# Ranking nanobody mutants against Cas2

The target is the CRISPR-associated endoribonuclease Cas2 from Bacillota.

Target sequence: MSYRFMRILVMFDMPTFTLQDKKEYRLFRKYLISHGYLMMQRSIYIKLVLNQTNAAAAMKGLEKHKPNTGIVQVLTITEKQFSRMELLVGSVTSEVVDTTERMIIL

Starting nanobody, numbered sequentially along the chain: EVQLVESGGGLVQPGGSLTLSCAASGSSIIDKSLAWYRQAPGKKRELVAGILPSLRKRYADSVKGRFTISRDNAKNSVYLQMNSLRAEDTAVYYCAVLPGDVDEDDHWGQGTLVTVSS

All structures and binding effects described here are predicted by computer, not measured in a lab.

## Isoleucine in place of Leu34

The binder's Leu34, in CDR1, only grazes the target's Phe17. Does switching to its isomer, isoleucine, matter?

Result: The mutation is predicted to be harmless but no help, so the starting design remains the parent sequence. Ile34 is just as peripheral, and a salt bridge from binder Asp31 to target Arg42 disappears at no apparent cost.

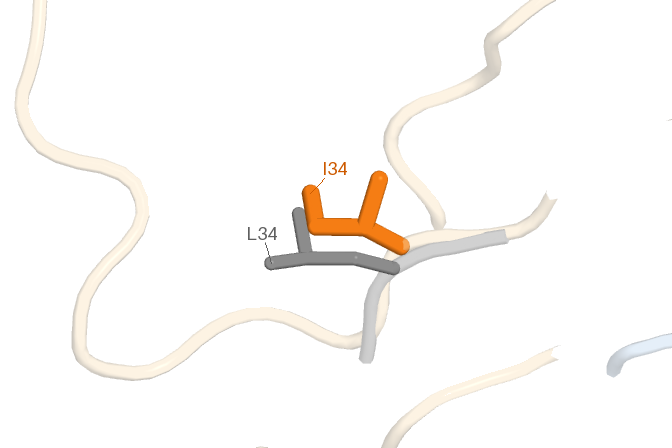
Isoleucine (orange) in place of Leu34 (gray), with no target residue (blue in other close-ups) near enough to draw. Throughout, dashed lines are the polar contacts of just the one model drawn; the text goes by what most predictions agree on, which may be fewer bonds.

## Proline in place of Gly100

In CDR3, Gly100 makes a backbone hydrogen bond to the target's Tyr25. What happens when rigid proline takes its place?

Result: The mutant outperforms the parent sequence in silico and replaces it. Pro100 trades the hydrogen bond for packing against target Arg42, while binder Val102 and Asp103 gain a backbone hydrogen bond and a salt bridge, respectively, to target Arg26. The binder's Lys32 no longer sits near the like-charged Arg42, and its Ser33 leaves target Phe17. Proline may hold the loop in a favorable shape.

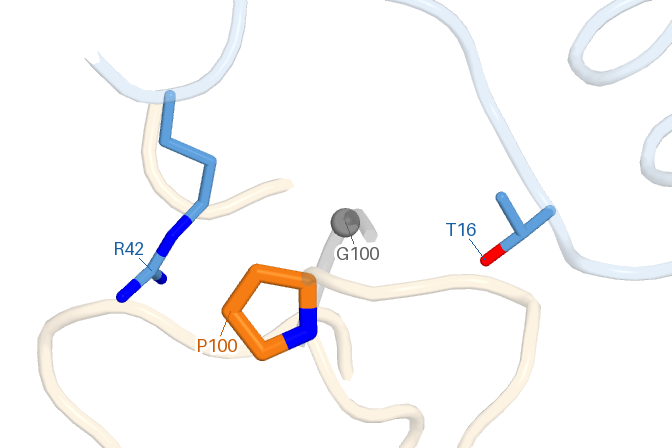
Proline in place of Gly100, with target Thr16 and Arg42.

## Valine in place of Leu98

Leu98, also in CDR3, rests against the target's Phe17. How does the shorter valine fare?

Result: It scores below the parent sequence. Val98 touches target Thr16 and Phe17, and binder Ser33 regains Phe17, but the salt bridge from binder Asp31 to target Arg42 is lost. Valine may fill the space less snugly.

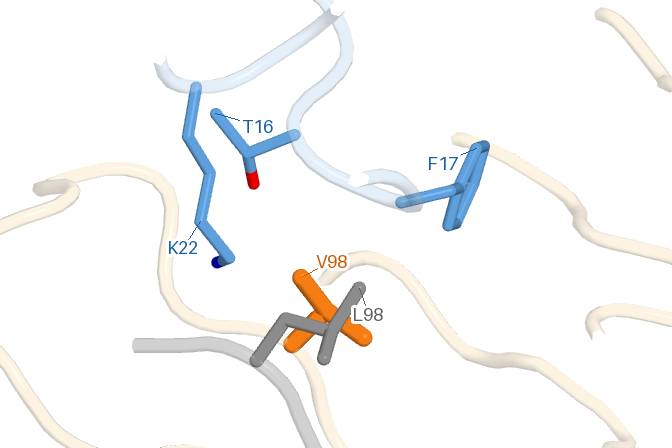
Valine in place of Leu98, with target Thr16, Phe17 and Lys22.

## Isoleucine in place of Leu98

What if the binder's Leu98, beside target Phe17, becomes isoleucine, which branches like valine but keeps leucine's size?

Result: This mutation is predicted to be advantageous and joins Pro100 in the parent sequence. Ile98 still leans on Phe17, so the contacts don't explain the gain; a subtly better fit is one possibility.

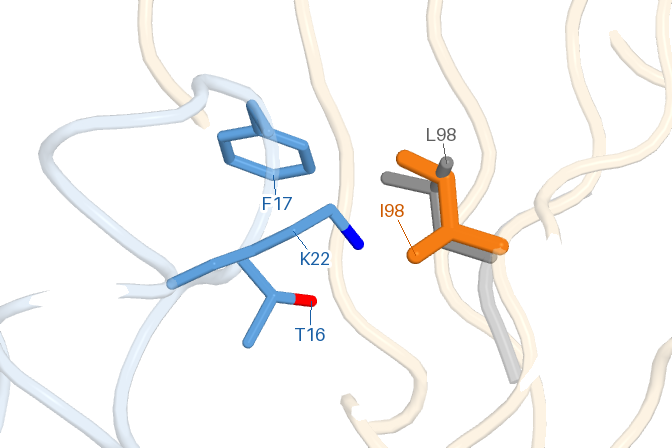
Isoleucine in place of Leu98, with target Thr16, Phe17 and Lys22.

## Glutamate in place of Val102

Val102 of CDR3 nestles among the target's Thr16, Tyr25 and Arg26, with a backbone hydrogen bond to Arg26. How does glutamate do in this positively charged neighborhood?

Result: The mutant ranks far worse. Glu102 forms salt bridges with target Arg26 and Arg29, but binder Asp103 loses its own to both. The hydrogen bond and the packing against Thr16 and Tyr25 also go. The binder seems to sacrifice a close fit for charge pairs it already has.

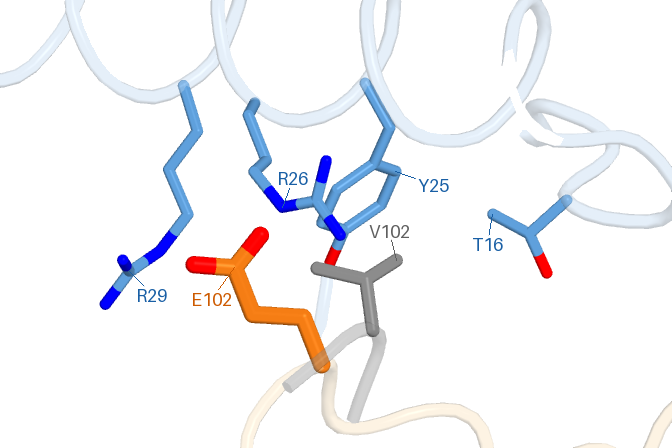
Glutamate in place of Val102, with target Thr16, Tyr25, Arg26 and Arg29.

## Glutamine in place of Arg58

In CDR2, Arg58 lies against target Phe17 and forms a salt bridge with target Asp21. What does neutral glutamine change?

Result: The mutant scores about level with the parent sequence, which stays. Gln58 keeps the Phe17 contact without the salt bridge, and binder Leu52 slips off target Pro15. The charge at 58 appears dispensable.

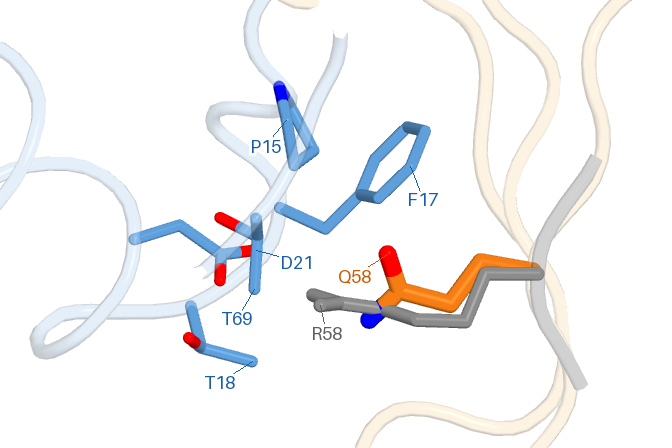
Glutamine in place of Arg58, with target residues including Pro15, Phe17 and Asp21.

## Histidine in place of Asp101

Asp101 of CDR3 pairs with target Arg29 in the starting design but only brushes it in the parent sequence. What does histidine do here?

Result: It is predicted to be very damaging. His101 makes glancing contact with target Arg42, and binder Ser33 regains target Phe17, neither of which explains the drop. Losing a negative charge near the target's arginines may be responsible.

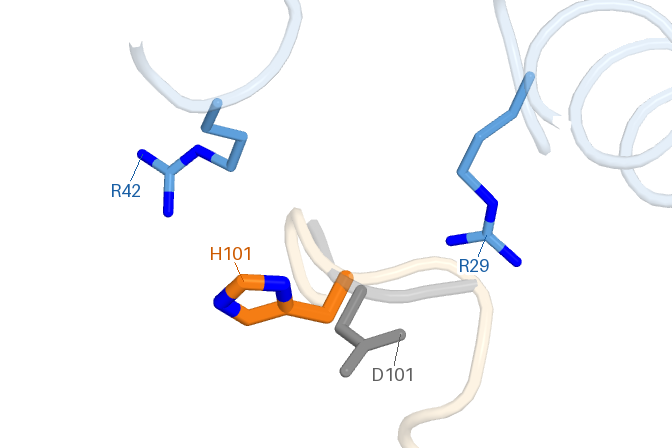
Histidine in place of Asp101, with target Arg29 and Arg42.

## Asparagine in place of Ile98

The binder's Ile98 sits against target Phe17. How does polar asparagine compare?

Result: The mutant underperforms in silico. Asn98 hardly reaches target Thr16 and Phe17, and a small amide is probably a poor substitute for hydrocarbon beside the aromatic ring.

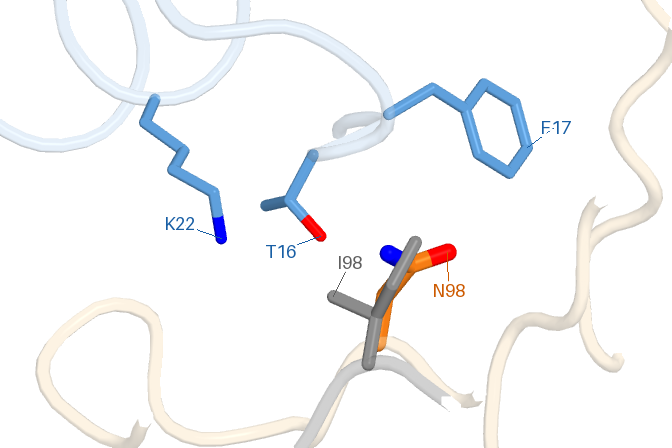
Asparagine in place of Ile98, with target Thr16, Phe17 and Lys22.

## Methionine in place of Leu52

Leu52 in CDR2 contacts the target's Pro15 and Phe17. What comes of a longer, unbranched methionine?

Result: The mutant scores above the parent sequence, and Met52 is carried forward. It keeps both contacts and adds target Asp13 and Met14. Its flexible chain likely lets it lie along more of this stretch of the target.

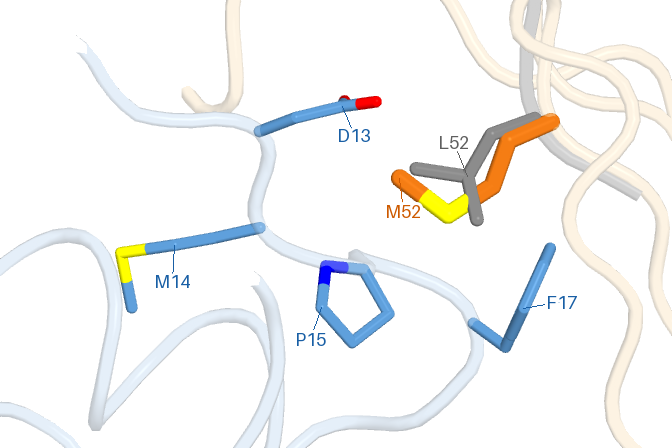
Methionine in place of Leu52, with target Asp13, Met14, Pro15 and Phe17.

## Lysine in place of Arg58

The binder's Arg58 still touches target Phe17 and pairs with target Asp21. Does it matter if lysine supplies the charge?

Result: Lysine is predicted to be tolerated, with no gain, so Arg58 stays. Lys58 reproduces both interactions, which probably explains the tie, and binder Ala35 picks up contact with Phe17.

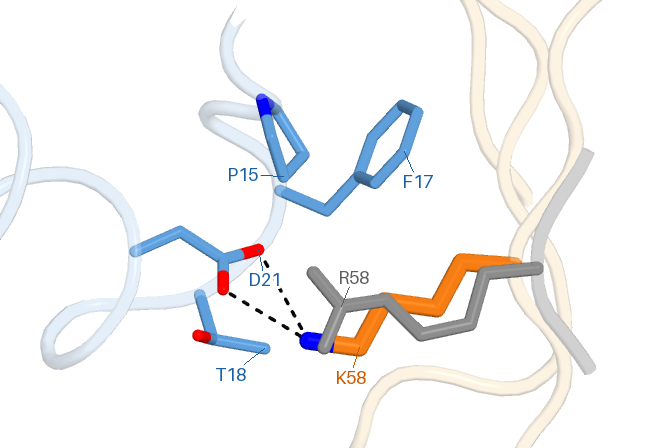
Lysine in place of Arg58, with target Pro15, Phe17, Thr18 and Asp21.

## Arginine in place of Met52

The binder's Met52 runs along target Asp13, Met14, Pro15 and Phe17. What about arginine, also long but opposite in charge to Asp13?

Result: The mutation is predicted to be harmful. Arg52 forms a salt bridge with Asp13, hydrogen-bonds to its backbone and keeps Pro15 and Phe17, but no longer packs against Asp13 or Met14. The new bonds may not repay the cost of pulling a charge out of water.

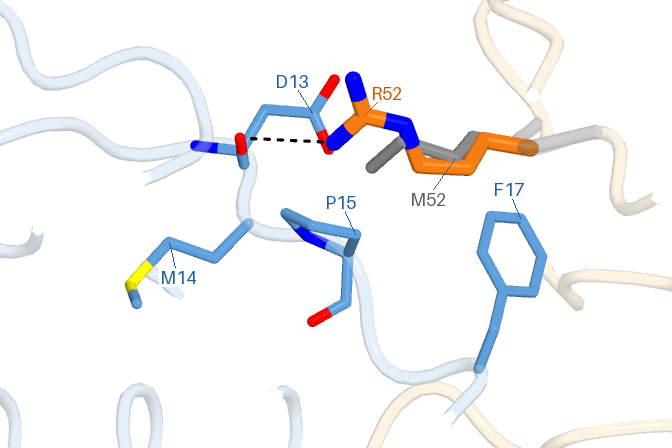
Arginine in place of Met52, with target Asp13, Met14, Pro15 and Phe17.

## Isoleucine in place of Val102

Target Thr16, Tyr25 and Arg26 surround the binder's Val102. Does isoleucine's extra carbon make a difference?

Result: The two rank about equally, and the parent sequence keeps valine. Ile102 preserves the packing and the backbone hydrogen bond to Arg26, and also reaches target Lys22. The site seems to have room for the added bulk without rewarding it.

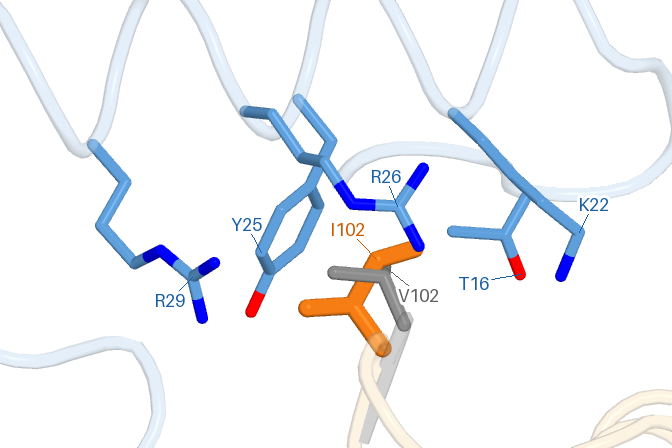
Isoleucine in place of Val102, with target Thr16, Lys22, Tyr25, Arg26 and Arg29.

## Isoleucine in place of Met52

How does compact, branched isoleucine perform where the binder's Met52 spans target Asp13, Met14, Pro15 and Phe17?

Result: It scores far below the parent sequence. Ile52 retains only Phe17, and a salt bridge between binder Arg56 and target Asp13 breaks. Reach and shape appear to matter here, beyond being hydrophobic.

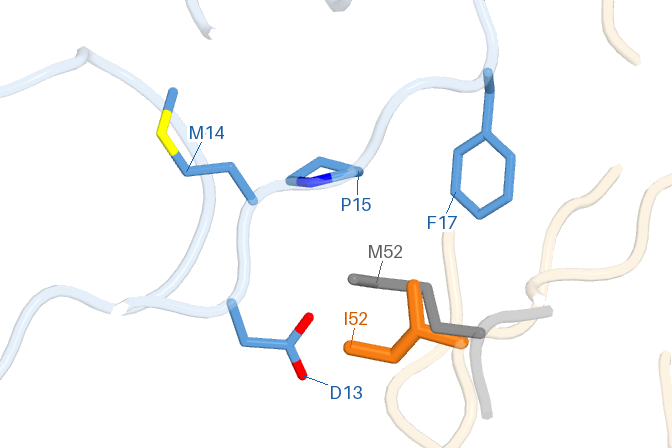
Isoleucine in place of Met52, with target Asp13, Met14, Pro15 and Phe17.

## Tyrosine in place of Pro100

The binder's Pro100 presses against target Arg42. What happens with a large aromatic tyrosine?

Result: The mutation is predicted to be harmless, without improving on Pro100, which stays. Tyr100 keeps the Arg42 contact and hydrogen-bonds to target Tyr25 and Ser43, including the latter's backbone. These bonds may offset the loss of proline's rigidity, or covering Arg42 may be what counts for both.

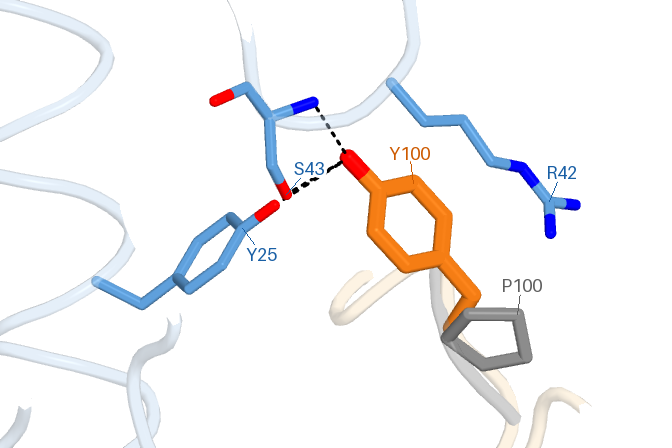
Tyrosine in place of Pro100, with target Tyr25, Arg42 and Ser43.

## Aspartate in place of Val102

The binder's Val102 fits against target Thr16, Tyr25 and Arg26. How does aspartate, an acid closer to valine's size than glutamate, fare?

Result: This mutant underperforms by a wide margin in silico. Asp102 still touches Tyr25 and Arg26 but loses Thr16 and the backbone hydrogen bond. Binder Asp103 again gives up its salt bridges to target Arg26 and Arg29, suggesting that an acid at 102 disrupts its neighbor.

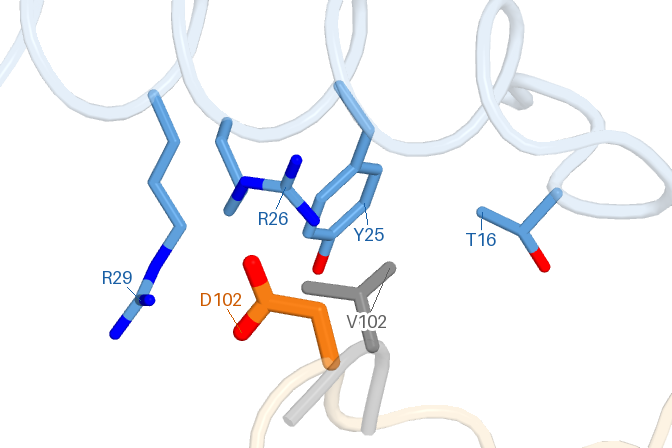
Aspartate in place of Val102, with target Thr16, Tyr25, Arg26 and Arg29.

## Tryptophan in place of Ile98

The binder's Ile98 meets target Phe17 with an aliphatic side chain. What if it offers tryptophan's rings instead?

Result: The mutation is predicted to be strongly harmful. Trp98 leaves Phe17 for target Lys22, and binder Leu47 loses target Thr18. Binder Ala35 and Asp101 regain target Phe17 and Arg29, respectively, without rescuing the mutant. Tryptophan is probably too bulky for the spot.

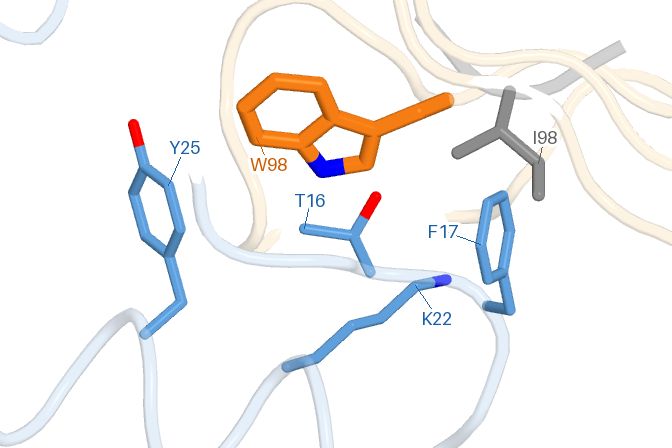
Tryptophan in place of Ile98, with target Thr16, Phe17, Lys22 and Tyr25.

## Glutamate in place of Asp103

Asp103 in CDR3 forms salt bridges with the target's Arg26 and Arg29. Does lengthening it to glutamate change anything?

Result: The mutant ranks about the same, and the parent sequence stands. Glu103 holds both salt bridges, so charge seems to matter more than length.

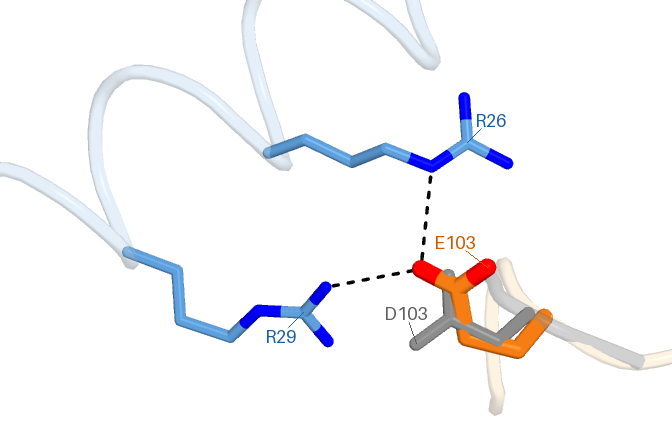
Glutamate in place of Asp103, with target Arg26 and Arg29.

## The top-ranked design

The best design carries methionine in place of Leu52, isoleucine in place of Leu98 and proline in place of Gly100. It ranks far better than the starting nanobody, and its interface is predicted with confidence.

Final sequence: EVQLVESGGGLVQPGGSLTLSCAASGSSIIDKSLAWYRQAPGKKRELVAGIMPSLRKRYADSVKGRFTISRDNAKNSVYLQMNSLRAEDTAVYYCAVIPPDVDEDDHWGQGTLVTVSS

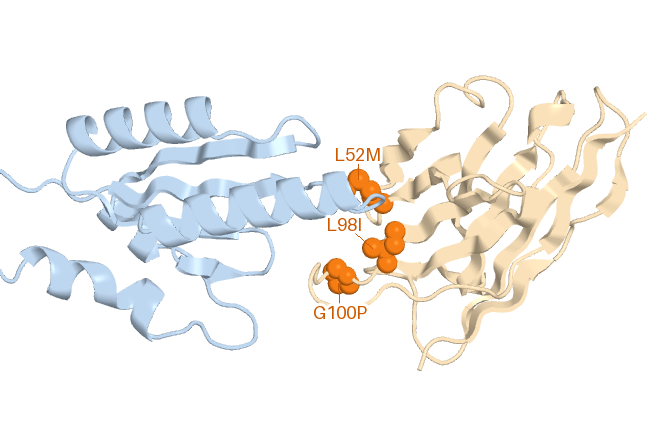
The final complex, with the target pale blue, the binder pale orange and the mutated side chains as orange spheres.

## What Cas2 wants from a binder

The predictions favor a binder that surrounds the target's Phe17. Framework Tyr37 hydrogen-bonds to its backbone, while binder Leu47, Met52, Arg58 and Ile98 pack around it. Position 52 does best with long, flexible, uncharged methionine, ahead of leucine and arginine and far ahead of isoleucine. Position 98 prefers isoleucine to leucine and to the smaller, polar or bulky options tried. Position 58 accepts arginine, lysine or glutamine.

Along the target's positively charged helix, the predictions favor valine or isoleucine at binder position 102, against Tyr25 and Arg26, and either acid at 103, paired with Arg26 and Arg29. Binder Asp106 adds a salt bridge to target Lys22, and proline or tyrosine at 100 covers target Arg42.

Besides isoleucine at 52, the changes predicted to cost most are an acid at 102, histidine at 101 and tryptophan at 98. Trading close packing for a new salt bridge ranks worse at both 52 and 102, so a nearby opposite charge is not reason enough to replace a well-fitted hydrophobic side chain.